# A nanobody interface on lactoylglutathione lyase

A helix-borne tyrosine, flanked by glutamates and neighboured by a small valine patch, marked the binding site on lactoylglutathione lyase from the Bacteroidota/Chlorobiota group. Variants of a 123-residue nanobody were ranked against this site. All structures and effects on binding were computed predictions, presumably reasonable estimates, and none was measured.

Target sequence: METLFILYVKDQNSSSLMYEKLLRIKPHLHVPGMTEFMLNEKTKLGLMPESGIAKILSNKTKHPADGNGIPRAEVYLYVKDIQEYYERATELKLTEVSGVEKRSWGDVACYFADPDGHIITFASK

Starting nanobody: EVQLLESGGGEVQPGGSLRLSCAASGFTYRIRVMSWYRQAPGKQREWVSVIYDSGYISYAESVKGRFTISRDNAKNTLYLQMSSLRAEDTAVYYCVRKVQVEVDGTKRVVPYWGQGTLVTVKP

In silico complex, binder last:
Amino acid sequence: METLFILYVKDQNSSSLMYEKLLRIKPHLHVPGMTEFMLNEKTKLGLMPESGIAKILSNKTKHPADGNGIPRAEVYLYVKDIQEYYERATELKLTEVSGVEKRSWGDVACYFADPDGHIITFASK
Amino acid sequence: EVQLLESGGGEVQPGGSLRLSCAASGFTYRIRVMSWYRQAPGKQREWVSVIYDSGYISYAESVKGRFTISRDNAKNTLYLQMSSLRAEDTAVYYCVRKVQVEVDGTKRVVPYWGQGTLVTVKP
Repeated sequence: METLFILYVKDQNSSSLMYEKLLRIKPHLHVPGMTEFMLNEKTKLGLMPESGIAKILSNKTKHPADGNGIPRAEVYLYVKDIQEYYERATELKLTEVSGVEKRSWGDVACYFADPDGHIITFASK
Repeated sequence: EVQLLESGGGEVQPGGSLRLSCAASGFTYRIRVMSWYRQAPGKQREWVSVIYDSGYISYAESVKGRFTISRDNAKNTLYLQMSSLRAEDTAVYYCVRKVQVEVDGTKRVVPYWGQGTLVTVKP
């Protein structure tokens, strides 16, 4: 099984540049309507404009823009050096939701919100 | 006004020790991170050690086991105890505080930098 996890975003190009800098990964694919980052051999993170996906959903759901920063999911990334990701996230002016802390389940982790309110977590065991 | 004042730099022989201090004043914002950076001549500035507001501490690999970061909240002061110093530790050392501020209704974490203190490890 391969995974493409798609975040709906207000501005595809600005989010693409932000995630490229945050992850230090160049997009695997960048065309109107989809940007993809290869996280590993079987996992991709995708960015899709809210307006594009709204056409597919065809009013069977509320418009993705109506979420307006309400978090319903998170991208939980195990990384080697949390401090480097924390530094890049703060330089990119992402909102720090929770700082670097040893969590009750044993991980060290920090939580950021991107411009659309998507939660990105950097952790280590 | 917000100030960070480093002290304790100087010349030292290889294998020696120094203790850097950073006194802070004028901060009214929530402190998220306290850290030390350094910049060697002709090199890019690099991270050395950090204390997060949770109390979690981390060190750059090049200084692990030799440097110890600590703080005295009553004195509003950050410390870096450096031991087993090497020539490659020669640099200007900077105290950095990252604080939470609010800009146009958005909370952001922004850095404040000290002026730096020079540490020279003689060859």

Numbering ran sequentially along each chain, without an antibody scheme. In the starting model, binder V33 and Y52 rested against target Y86, while Y52, S54 and Y56 of CDR2 gathered around target V100. Binder R32 and K98 formed salt bridges with target E96 and E87, respectively, and framework residues Y37 and W47 met the target helix. Each step was applied to the baseline, meaning the best design up to that point, and compared with it.

## The CDR2 patch and the flanking salt bridges

Step 1 combined Y56->T with T106->Y and gave a large predicted loss. Binder Y56 had covered target V100 and V108, whereas T106 had only grazed target T95. The variant could not be placed reliably on the target. Threonine may have been too short to cover the valines, although the added bulk at position 106 could also have contributed.

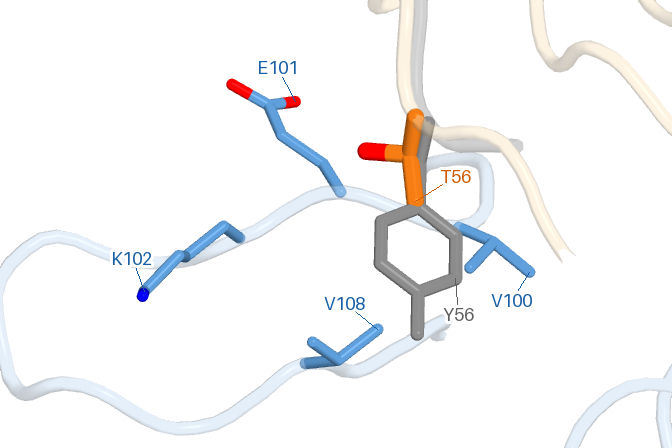
Y56->T near target V100, E101 and V108, with the old side chain in gray, the new one in orange and target residues in blue. Only one of the repeated predictions is pictured each time, with dashes for its possible hydrogen bonds; the text counts only contacts that most of the models share.

In step 2, R32->K and K98->R were predicted to diminish binding sharply. The original residues had paired with target E96 and E87, and no dependable binding geometry emerged after the exchange. Both charges were conserved, so side-chain reach or shape presumably mattered at one position at least.

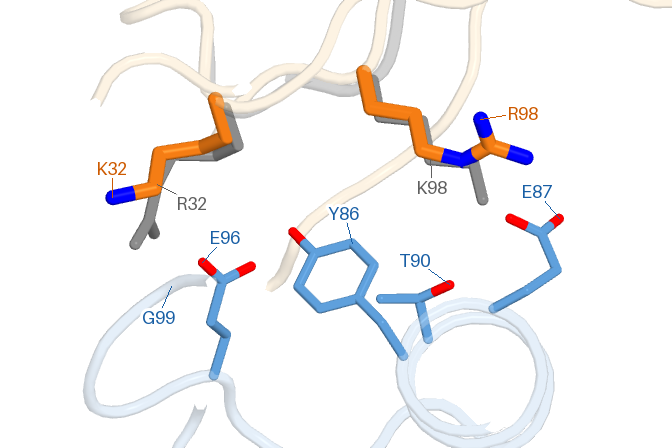
R32->K and K98->R, overlaid on the baseline pose, near target Y86, E87 and E96.

With R32->N and Y52->M in step 3, the modelled interface deteriorated severely, and the nanobody's position became uncertain. Asparagine lacked the charge that had engaged target E96, and methionine lacked the flat ring that had lain against target Y86 and V100. Either could have been responsible.

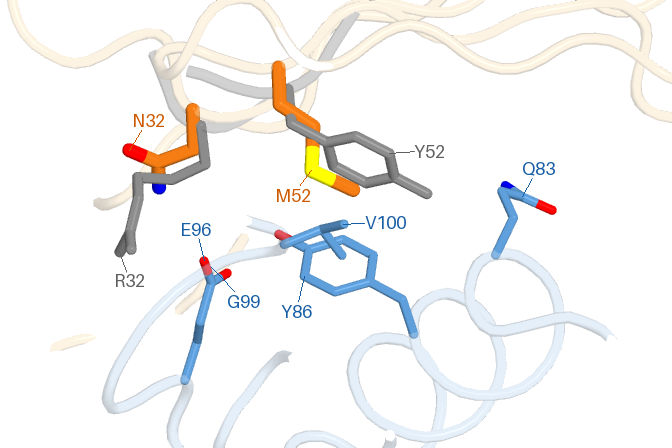
R32->N and Y52->M, overlaid on the baseline pose, near target Y86, E96 and V100.

Step 4, R30->P with Y52->F, left predicted binding essentially unchanged and was not carried forward. Binder position 30 made no persistent contact in either form, and F52 met target Y86 and V100 as the tyrosine had. The ring therefore appeared more important than its hydroxyl in this background.

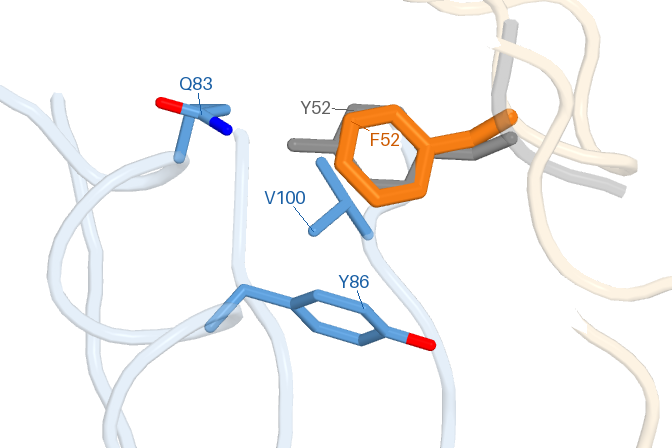
Y52->F beside target Q83, Y86 and V100.

For V33->N and S54->H in step 5, the predicted effect was strongly negative. Binder V33 had touched target Y86, while S54 had hydrogen-bonded to the backbone of target V100 and lain against E101. No reliable complex was obtained. A polar amide may have suited the aromatic surface poorly, or histidine may have been too large for the serine's place.

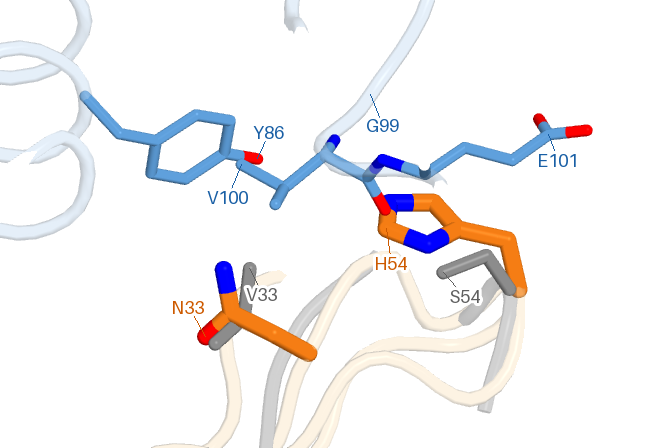
V33->N and S54->H, superposed on the baseline pose, with target Y86, V100 and E101.

Step 6 paired Y52->F with S54->Y, and a large predicted loss followed. The contacts around target Y86 and V100 gave way to an unresolved pose. Because F52 had been tolerated in step 4, the likelier cause was Y54, whose hydroxyl would sit much farther from the main chain than that of serine.

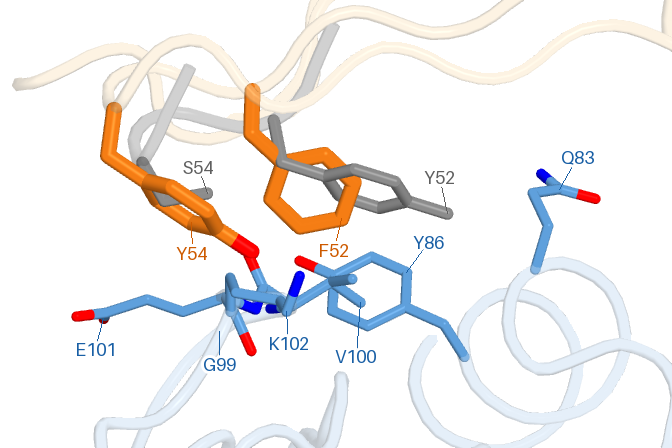
Y52->F and S54->Y, superposed on the baseline pose, with target Y86, G99, V100 and E101.

S54->N and R108->Y, in step 7, were predicted to diminish binding greatly. Tyrosine removed a positive charge that had lain near target K93, yet the variant had no well-defined placement. Every replacement of binder S54 had now accompanied a large loss, suggesting that its bond to the target backbone required a small side chain, though none was tested alone.

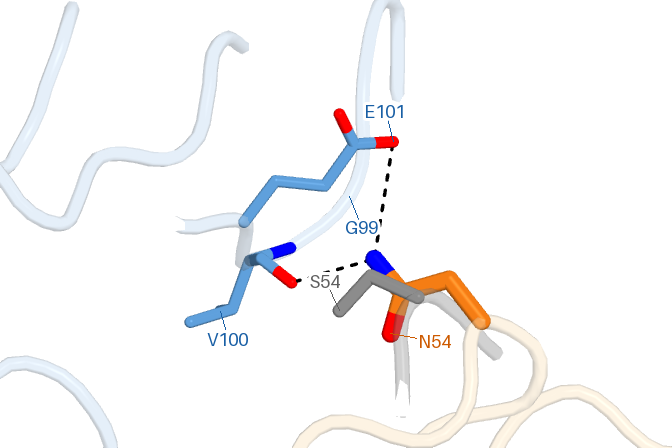
S54->N beside target G99, V100 and E101.

## The valine patch and the CDR3 loop

Step 8 introduced Y56->L and T106->R, yielding a predicted gain and a new baseline. Leucine preserved the nonpolar contact with target V100 and V108 and also reached E101. Binder R106, like the threonine before it, only brushed target T95, while framework W47 gained a hydrogen bond to target E84. The gain could not be assigned to either substitution.

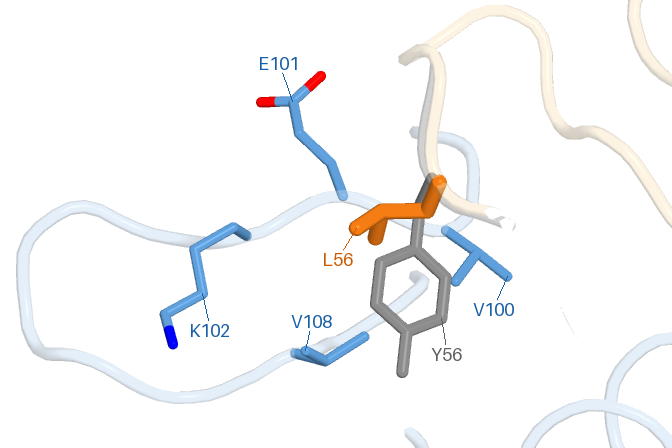
Y56->L against target V100, E101 and V108.

In step 9, the reversion L56->Y came with R108->I, and the modelled interface improved greatly. Both were retained. Binder Y56 again covered the target valines, and I108 lay against target K93 as arginine had. Nearby, binder R106 now hydrogen-bonded to target T95 and the K93 backbone, and binder K107 formed a main-chain hydrogen bond with the backbone of target E96. The bond from W47 to target E84 disappeared.

This baseline differed from the start only by T106->R and R108->I, which placed the net benefit in CDR3. A compact, uncharged neighbour for the target lysine plausibly let the loop settle against the adjoining strand.

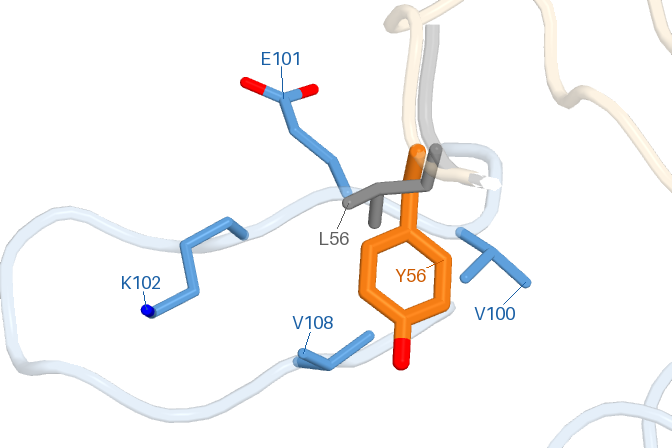
L56->Y against target V100, E101 and V108.

## The target glutamates and their surroundings

Step 10, R32->N with K98->H, produced a large predicted loss. Binder N32 lost the salt bridge to target E96 and found no lasting contact in its place. H98 touched target Q83 and E87 but offered the latter a hydrogen bond instead of a salt bridge, and binder V33 left target Y86. Shorter, largely neutral side chains seemed to be poor partners for these acidic residues.

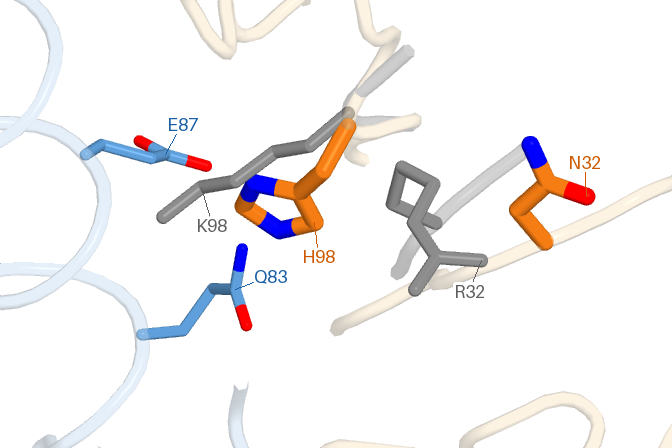
R32->N and K98->H with target Q83 and E87, the baseline binder overlaid on the new pose.

The predicted effect of K98->Y and V109->Q in step 11 was strongly negative. Binder Y98 merely skimmed target E87 and T90, whereas Q109 maintained the valine's contacts with target T90 and E96. The missing salt bridge to E87 was the most evident explanation, although a cost from glutamine was not excluded.

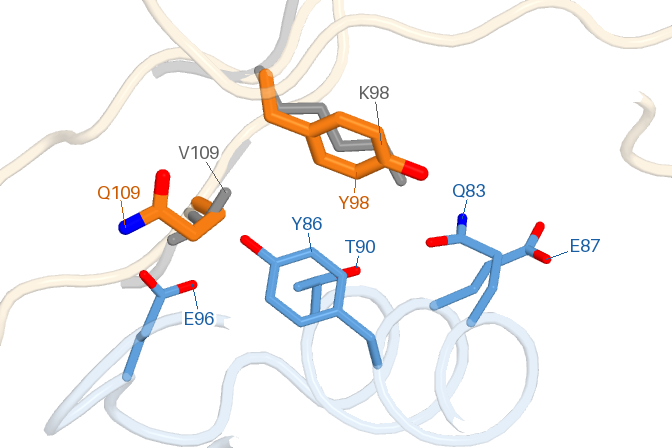
K98->Y and V109->Q among target E87, T90 and E96.

After R32->I and R106->Y in step 12, the modelled interface deteriorated markedly. Binder I32 made only glancing contact with target Y86 and E96, and Y106 lost the hydrogen bonds to target K93 and T95. Binder K107 and V109 also gave up their contacts with E96, suggesting that one or both arginines had helped hold CDR3 along the strand.

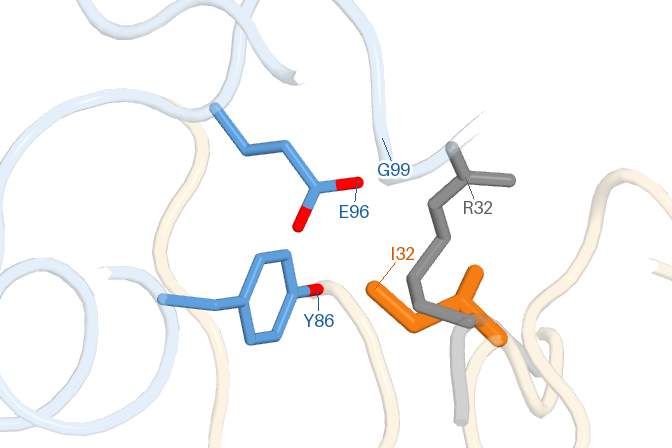
R32->I near target Y86, E96 and G99.

Step 13 combined V50->N with R106->H and was predicted to diminish binding substantially. Binder V50 had lightly touched target Q83, and R106 had bonded to target K93 and T95. Histidine may have lacked the reach for those bonds, but the variant's placement was too uncertain to show what either substitution did.

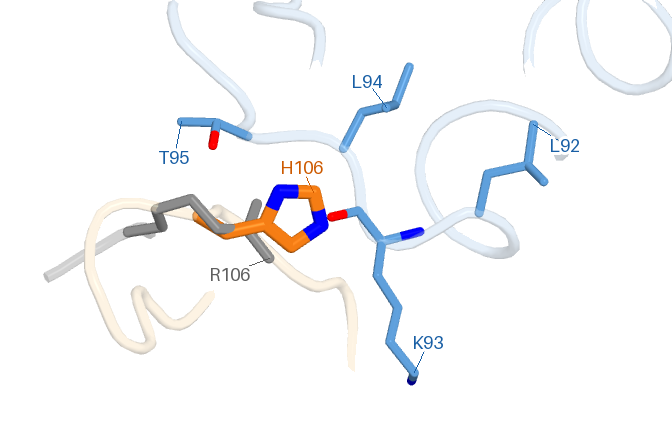
R106->H, overlaid on the baseline pose, near target K93, L94 and T95.

## The face of the target helix

Y52->Q and V109->I, in step 14, resulted in a predicted loss. Binder Q52 kept contact with target V100 but not Y86, while I109 still met target T90 and E96. New contacts from binder W47 to target E84 and E87, and from binder V50 to target Q83, did not compensate. Together with steps 3 and 4, this suggested a preference for an aromatic ring at position 52.

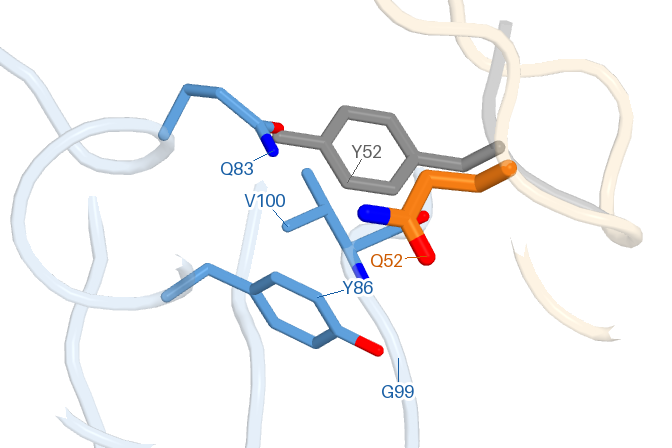
Y52->Q beside target Q83, Y86 and V100.

In step 15, Y29->Q and K98->R were predicted to boost binding, and both entered the baseline. Neither residue at binder position 29 engaged the target consistently, and R98 preserved the salt bridge to target E87. In the framework, Y37 gained a hydrogen bond to target Q83, and W47 came to rest against target D81 and hydrogen-bonded to it.

Arginine may have seated the nanobody differently on the helix, although an indirect effect of Q29 remained possible. Its acceptance here also pointed to R32->K as the likelier liability in step 2, albeit in a different background.

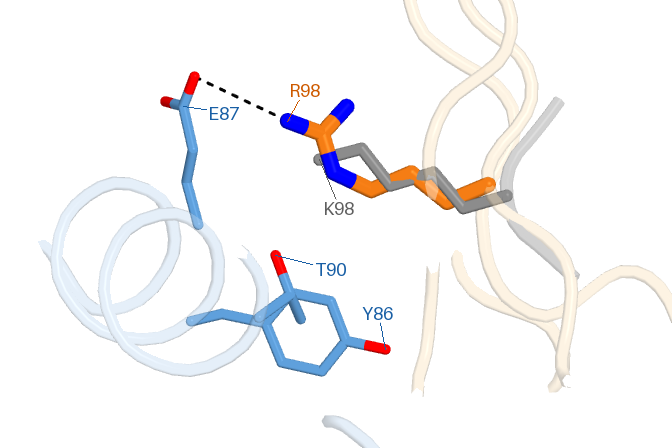
K98->R near target Y86, E87 and T90.

Step 16 brought R98->H and V109->T, with a large predicted loss. Binder H98 held target E87 by a hydrogen bond only. T109 stayed against target T90 and hydrogen-bonded to E96, while binder Y52 lost contact with target Y86. As in steps 10 and 11, the result was consistent with a need for positive charge opposite E87.

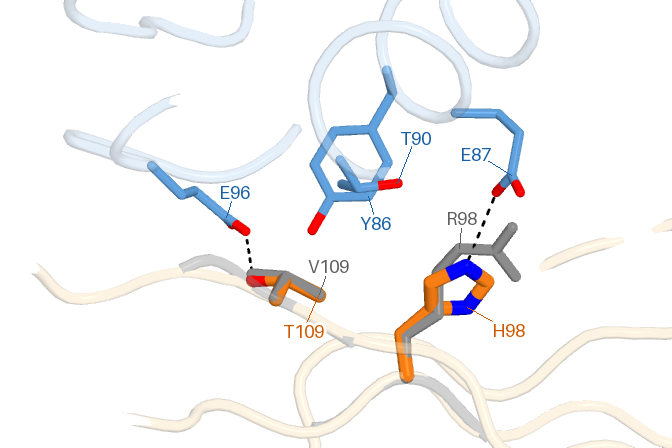
R98->H and V109->T among target Y86, E87, T90 and E96.

## The interface as a whole

The design from step 15 ranked best overall. It carried Y29->Q, K98->R, T106->R and R108->I, and showed a confidently modelled interface and a large predicted gain over the start.

Final nanobody: EVQLLESGGGEVQPGGSLRLSCAASGFTQRIRVMSWYRQAPGKQREWVSVIYDSGYISYAESVKGRFTISRDNAKNTLYLQMSSLRAEDTAVYYCVRRVQVEVDGRKIVVPYWGQGTLVTVKP

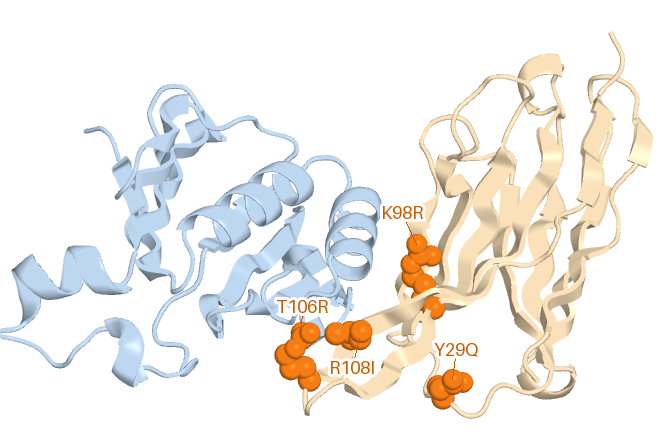
The final complex, with the target in pale blue, the binder in pale orange and side chains that differ from the start as orange spheres.

The predictions favored long, positively charged binder side chains opposite the target glutamates: arginine at position 32 for E96, and arginine or lysine at 98 for E87. Over target Y86, V100 and V108, they favored nonpolar cover from binder V33, an aromatic ring at 52 and tyrosine or leucine at 56, with a small serine at 54 bonding to the target backbone. In CDR3, the preferred combination was R106 for hydrogen bonds to target K93 and T95, uncharged I108 beside K93, and V109 against T90 and E96. Framework Y37 and W47 completed the contact around the helix.

Since substitutions always came in pairs, the changes to avoid were inferred: neutral residues at binder position 98, replacement of R32 even by lysine, larger residues at 54, loss of the ring at 52, and aromatic residues in place of R106.